Target sequence, PTS glucose transporter subunit IIA from Micrococcales: MPDILSPLVGTVLPLSAVPDPLFAQGAMGPGVAIDPPADVVDAVAPIDGTLLQVFPHAFVVVADDGLAVLVHLGLDTVQLQGQGFTAFAAKGDRVSAGTPVIAYDVPAIRAAGLSSVVSVVVLERSADEVTVVGAEGADVLPGARLLSV

Starting minibinder, 92 residues: MKKKRKKKLTKKQKKVAEEVKKIFDKPMETPEGQLEALKNLKKLYEKIKDNKELREEFIDELEELFDKTEPKQQDRIALMYLLELYKVYKNQ

This is the structural model for those sequences.
Amino acid sequence: MPDILSPLVGTVLPLSAVPDPLFAQGAMGPGVAIDPPADVVDAVAPIDGTLLQVFPHAFVVVADDGLAVLVHLGLDTVQLQGQGFTAFAAKGDRVSAGTPVIAYDVPAIRAAGLSSVVSVVVLERSADEVTVVGAEGADVLPGARLLSV
Amino acid sequence: MKKKRKKKLTKKQKKVAEEVKKIFDKPMETPEGQLEALKNLKKLYEKIKDNKELREEFIDELEELFDKTEPKQQDRIALMYLLELYKVYKNQ
């Protein structure tokens, strides 16, 4: 049973630190946040699976056993209509953990006055079913162990 | 995002579409409003989860509302859409 891997470079934060009530209160599922650097970074698949959906600012990967991870880049970033994001993969694509999915232009999001925080959540699981493996405040690279189910 | 669907809906499908629209008629600026919308989507899903055509209309209506909604509100609908899309997916 593979771990859920960090989809990008940054500093691990608790989801409760995300300034969005759906993420902070666990309504989307348990997980962590990542504070990315002020740089263009790739968001990669956190697990092996199929891309259930790819928006410019977010994607969901579903593993063969049904485990689903949402990676959401920034907050309120739908309103940018794709500006600051470049997709490398599309809905329906098969991916391996580490496969680039979206290039995330963090400086562009911050220049627009929006939060650049990334939320990584496990859909349809309770907090008791997911363990945070990455230490709060730790720096991670793409592929670092982040969550265990 | 796709424009409005062209096909005529059955009476039951129209009711599902109307119920989804009603959930998003209320303001979602507050945590309480956002959580209430999610709760109501869950209740609606539970009523229709055993009927494939109604599950499909449920997710299609969410997608349509996302496409028609002002950008400020789109983020909330997009998040709820992704959560509900996964529920529909795993019922395949």

The site is a largely hydrophobic surface that includes target Leu22, Phe23, Met28, Leu52, Phe55 and Val78, along with His72 and the acidic Asp20, Asp76 and Glu124. The binder covers it mainly with helix 4. All structures and effects on binding described here are computed predictions, not laboratory measurements. Each trial starts from the parent sequence, meaning the best design so far.

## Trial 1: L79F

Binder Leu79, in helix 4, rests against target Leu22, Phe23, Met28 and His72. L79F renders the binder less potent in predicted binding and is dropped. Phenylalanine reaches the same four residues and neighboring contacts appear, so lost contact is no explanation. The rigid ring may simply fit less well.

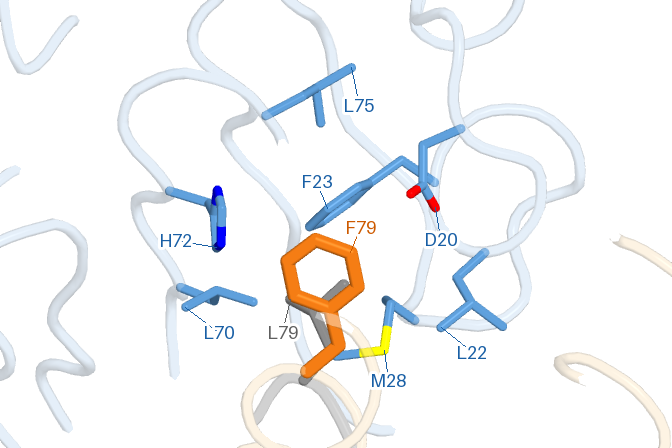
L79F, with the old side chain gray, the new one orange, and target residues including Leu22, Phe23, Met28 and His72 blue. In every panel, a dashed line is a polar contact in that particular model; the text follows the consensus of the predictions, so the two can differ.

## Trial 2: L82V+Y86M

In helix 4, Leu82 touches target Gln53 and Phe55. Binder Tyr86 spans target Leu52, Val62, Ala68, Leu123 and Glu124 and hydrogen-bonds to the Gly66 backbone. With L82V+Y86M, the modelled hold on the target is looser, and the parent sequence stays. Valine trades target Gln53 for Val60 and Leu123, while methionine gives up Leu52, Val62 and the hydrogen bond. Losing tyrosine's ring and hydroxyl is a plausible cost, but either substitution could be responsible.

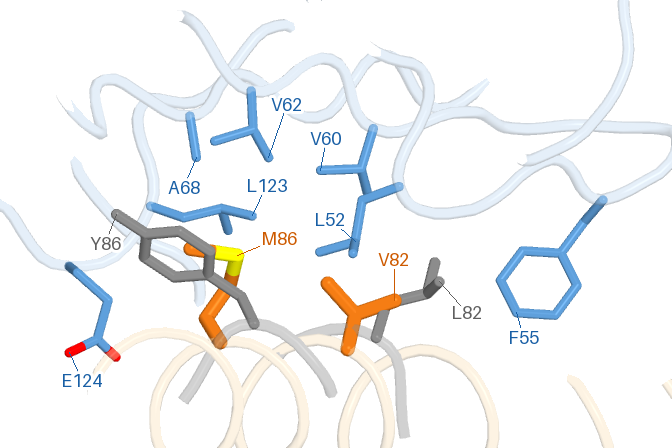
L82V+Y86M beside target Leu52, Phe55, Val60 and Leu123.

## Trial 3: R76M

Binder Arg76, in helix 4, forms salt bridges with target Asp20 and Asp76. In the R76M variant, predicted recognition of the target is about equal to that of the parent sequence, which is retained. Methionine only grazes target Leu22, which binder Met80 now contacts. The salt bridges seem to contribute little net binding.

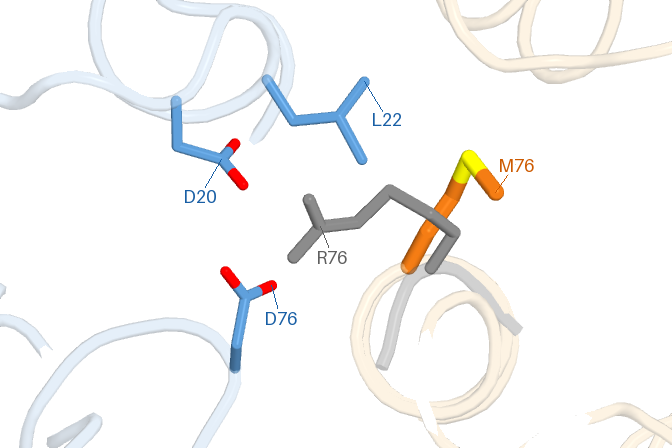
R76M near target Asp20, Leu22 and Asp76.

## Trial 4: P31A

Binder Pro31, in helix 2, lies against target Pro21. With P31A, predicted binding improves, and the substitution is carried forward. Alanine keeps that contact, while binder Phe66 replaces Met1 against target Phe55. The contacts offer no clear explanation, though removing proline's backbone constraint may let the helix settle better.

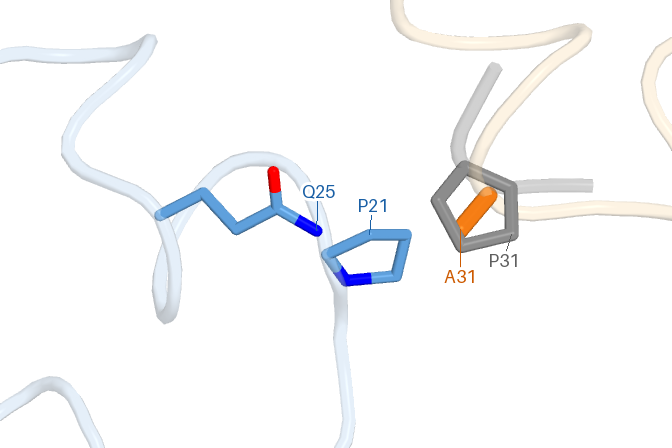
P31A beside target Pro21 and Gln25.

## Trial 5: Q74V+L82I

In helix 4, Gln74 touches target Val78, and binder Leu82 meets target Gln53 and Phe55. Computed affinity after Q74V+L82I stands far below that of the parent sequence, so both are dropped. Valine keeps target Val78, and isoleucine exchanges Gln53 for Leu70. Both new residues are β-branched, which may weaken the main binding helix.

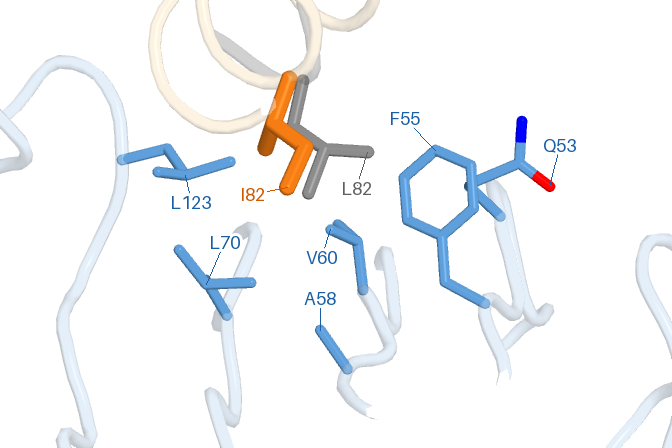
L82I among target Gln53, Phe55, Val60 and Leu70.

## Trial 6: R76F+Y86R

Binder Arg76 pairs with target Asp76, while binder Tyr86 covers the patch around target Val62. R76F+Y86R severely compromises predicted affinity and is discarded. Phenylalanine leans on target Leu22. Arginine keeps the bond to target Gly66 but, of five packing partners, retains only Ala68. Since position 76 tolerates losing its charge in trial 3, the lost tyrosine packing is the likelier cause, though it is not isolated.

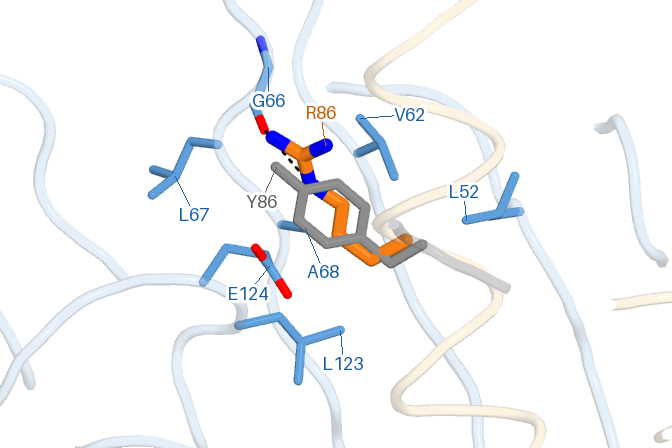
Y86R facing target Leu52, Val62, Gly66 and Ala68.

## Trial 7: A31I+L79H+M80A

Binder Ala31 touches target Pro21, binder Leu79 occupies the patch around target Phe23, and binder Met80 meets target Leu22. A31I+L79H+M80A is predicted to render the binder far less potent and is not kept. Isoleucine gains target Leu22, positions 79 and 80 both lose it, and histidine hydrogen-bonds to target His72. Binder Asp75 also loses its bonds to the backbone of target Thr77 and Val78, suggesting that the combination unseats helix 4.

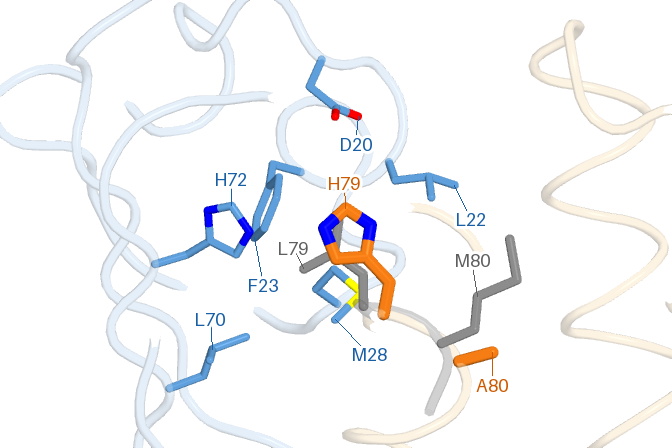
L79H+M80A near target Leu22, Phe23, Met28 and His72.

## Trial 8: D75Y+L82V

Binder Asp75, in helix 4, hydrogen-bonds to the backbone of target Thr77 and Val78 despite the like charge of nearby Asp76. Binder Leu82 contacts target Gln53 and Phe55. The expected effect of D75Y+L82V is a much looser hold, so the parent sequence stays. Tyrosine bonds to target Asp20 in place of the backbone, and valine swaps target Gln53 for Leu70. Lost backbone anchoring and a shorter side chain at 82 may both matter.

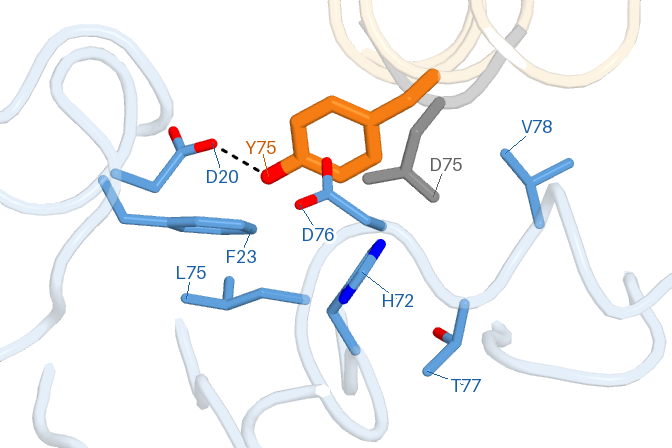
D75Y beside target Asp20, Asp76, Thr77 and Val78.

## Trial 9: L83I

Binder Leu83, in helix 4, leans on target Glu124. In the L83I variant, modelled recognition roughly matches that of the parent sequence, which remains in place. Isoleucine contacts target Met28 instead, suggesting some latitude for aliphatic side chains of this size.

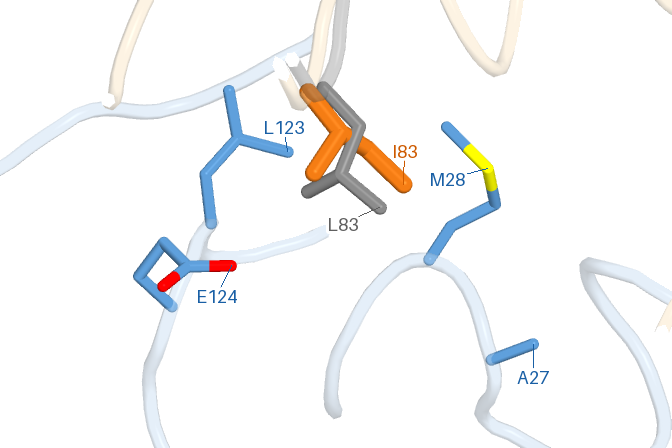
L83I with target Met28, Leu123 and Glu124.

## Trial 10: L35P

Binder Leu35, in helix 2, only brushes target Leu22, Gln25 and Ala27. With L35P, predicted binding suffers greatly, and leucine is retained. Proline makes no lasting target contact, and binder Ala31 comes away from target Pro21. Proline lacks the amide hydrogen that a helix needs, so the damage probably comes through the binder's fold.

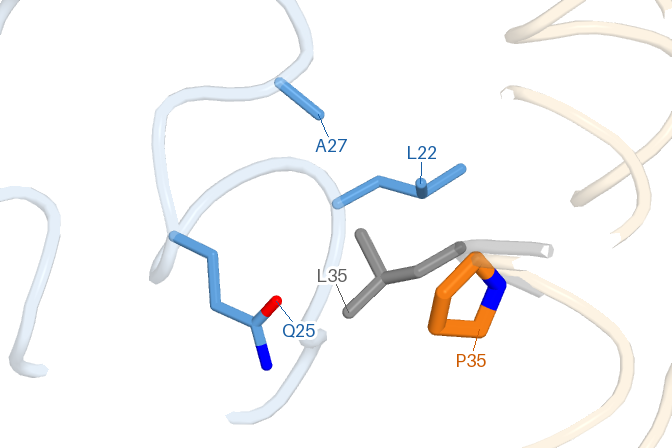
L35P near target Leu22, Gln25 and Ala27.

## Trial 11: M80Y+L83W

Binder Met80 and Leu83 touch target Leu22 and Glu124, respectively. Predicted affinity after M80Y+L83W falls far below that of the parent sequence, and the pair is dropped. Tyrosine keeps target Leu22, while tryptophan lies on Met28 and bonds to its backbone. Binder Asp75 loses its bond to target Thr77, so the two large rings may shift helix 4.

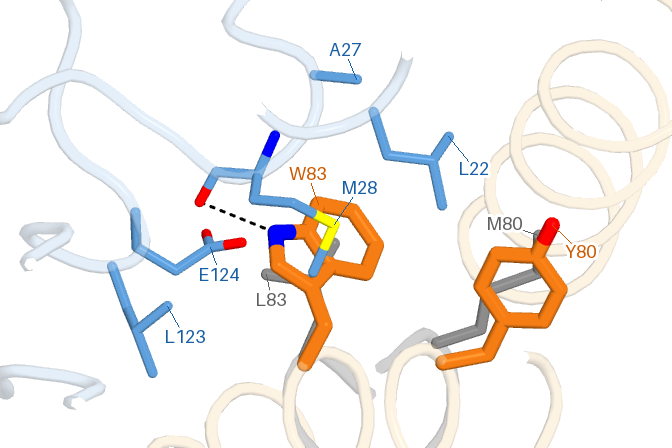
M80Y+L83W beside target Leu22, Met28 and Glu124.

## Trial 12: L79N

Binder Leu79 sits among target Leu22, Phe23, Met28 and His72. L79N leaves computed affinity about unchanged and is not adopted. Asparagine loses target Leu22, keeps Phe23 and Met28, and hydrogen-bonds to His72. It is close to leucine in size, and the new bond may offset the lost hydrophobic contact.

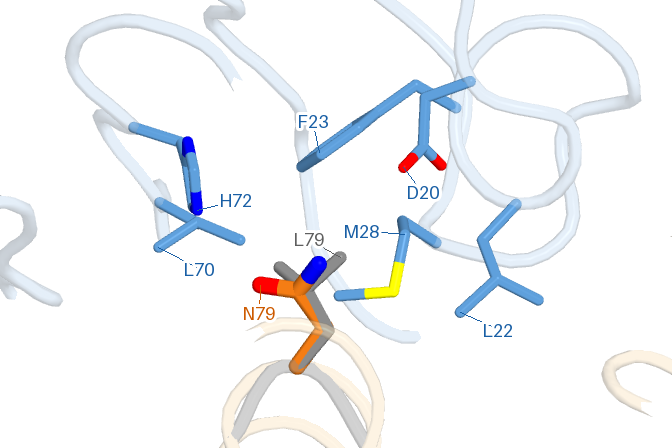
L79N among target Leu22, Phe23, Met28 and His72.

## Trial 13: D75E+Y89H

Binder Asp75 bonds to the backbone of target Thr77 and Val78. Tyr89, late in helix 4, covers target Leu52 and Val62. D75E+Y89H renders the binder more potent in the prediction, and both substitutions join the parent sequence. Glutamate bonds to target His72 and the Val78 backbone, while histidine keeps only Leu52. Glutamate's longer reach may explain the gain, but neither substitution is tested alone.

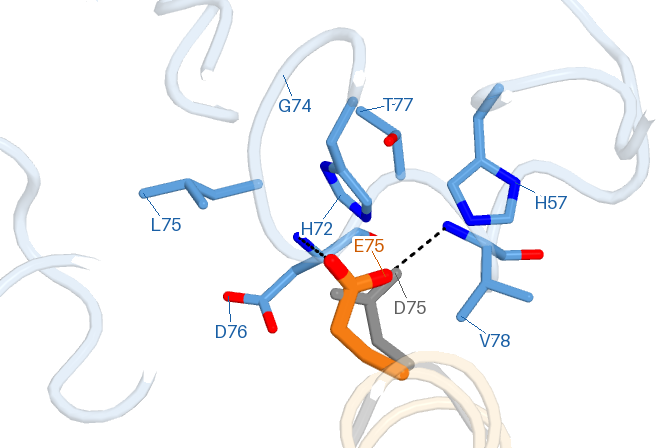
D75E beside target His72, Asp76, Thr77 and Val78.

## Trial 14: L83G

Binder Leu83 now rests on target Met28. With L83G, the modelled hold is far looser, so leucine stays. Glycine scarcely reaches that methionine. Removing the side chain probably leaves a gap and makes helix 4 more flexible.

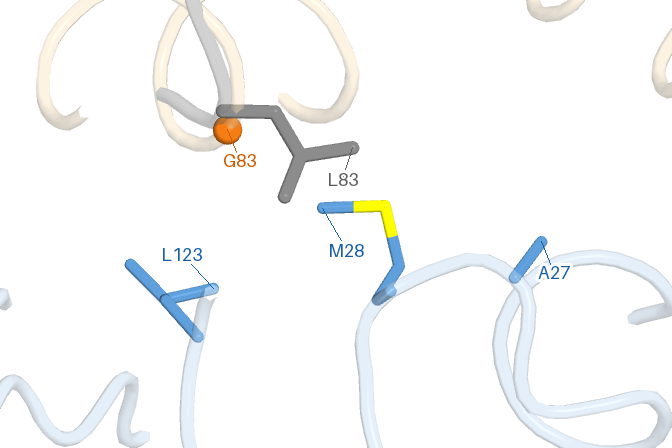
L83G near target Ala27, Met28 and Leu123.

## Trial 15: Q34G+E75R

Binder Gln34, in helix 2, grazes target Pro21 and Leu22, while binder Glu75 bonds to target His72 and Val78. In the Q34G+E75R variant, predicted recognition is much poorer, and neither substitution is kept. Glycine just brushes target Leu22. Arginine gains salt bridges to target Asp20 and Asp76 but loses both hydrogen bonds. Those bonds may matter more than matching charge, although glycine could also destabilize helix 2.

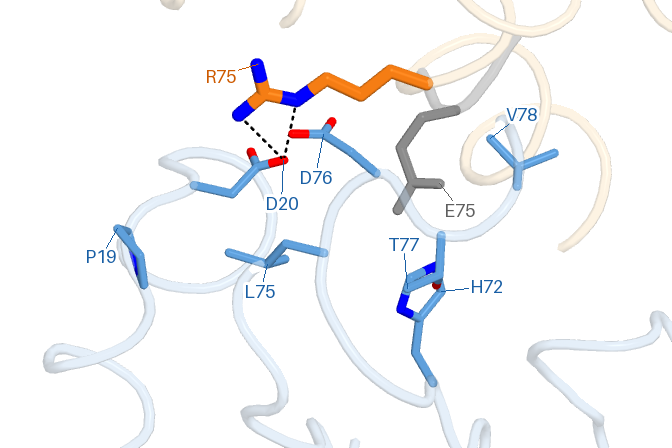
E75R with target Asp20, His72, Asp76 and Val78.

## Trial 16: L79I

Binder Leu79 still contacts target Leu22, Phe23, Met28 and His72. With L79I, predicted binding is essentially unaffected, and the parent sequence stands. Isoleucine loses target His72 but keeps the three hydrophobic partners, which appears to be enough.

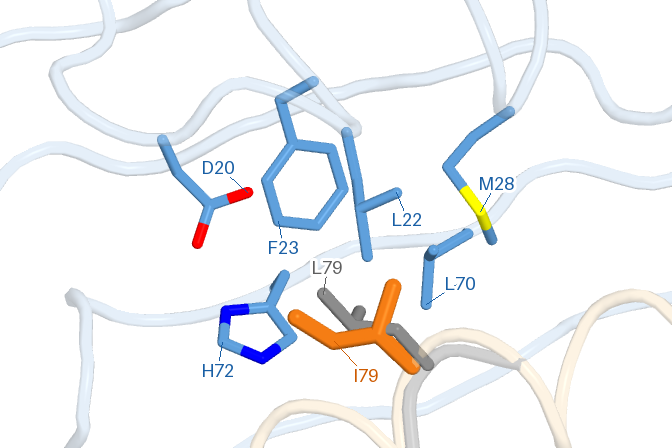
L79I among target Leu22, Phe23, Met28 and His72.

## Trial 17: D25S+R55Q+R76Q

Binder Asp25 in helix 1 and Arg55 in helix 3 have no consistent target contact, and binder Arg76 now only skims target Asp76. Expected affinity after D25S+R55Q+R76Q stands above that of the parent sequence, and all three are kept. Positions 25 and 55 stay off the interface, and binder Gln76 lightly touches target Asp20 and Leu22. The contacts do not explain the gain.

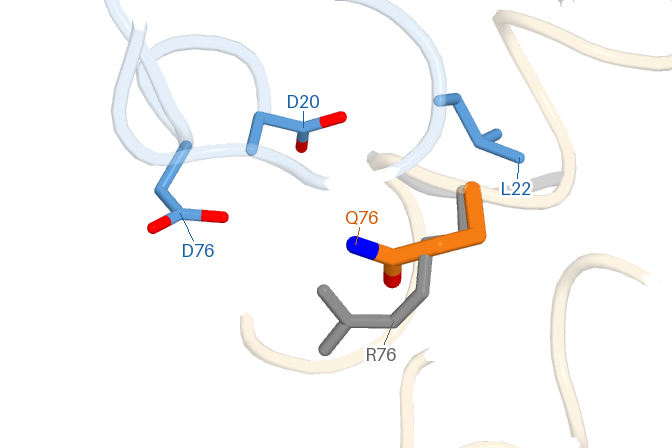
R76Q near target Asp20, Leu22 and Asp76.

## The resulting design

The best design carries D25S+P31A+R55Q+D75E+R76Q+Y89H. It is predicted to bind far better than the starting design, and its interface is modelled with confidence.

Final sequence: MKKKRKKKLTKKQKKVAEEVKKIFSKPMETAEGQLEALKNLKKLYEKIKDNKELQEEFIDELEELFDKTEPKQQEQIALMYLLELYKVHKNQ

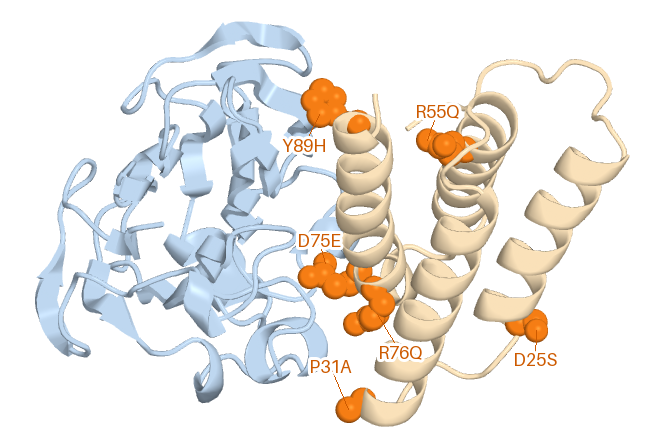
The final complex, with the target pale blue, the binder pale orange and side chains that differ from the start as orange spheres.

## What this target wants from a binder

The predictions favor an intact helix 4 that lays medium-sized side chains on the hydrophobic surface. Binder position 79, facing target Phe23 and Met28, accepts leucine, isoleucine or asparagine, while both variants with a ring there fare worse. Position 83 suits leucine or isoleucine. In helix 2, alanine is favored over proline at 31, against target Pro21.

Other preferences rest on combined substitutions and are less certain. Binder position 75 appears to want a carboxylate that can bond to target His72 or the backbone from Asp76 to Val78. Leucine is favored at 82, against target Gln53 and Phe55, and tyrosine at 86, where it combines broad packing with a bond to target Gly66. Salt bridges from binder position 76 look dispensable.

The predictions argue against proline at 35, glycine at 83, large aromatics at 80 and 83 together, and giving up the hydrogen bonds at 75 for salt bridges to the target's aspartates.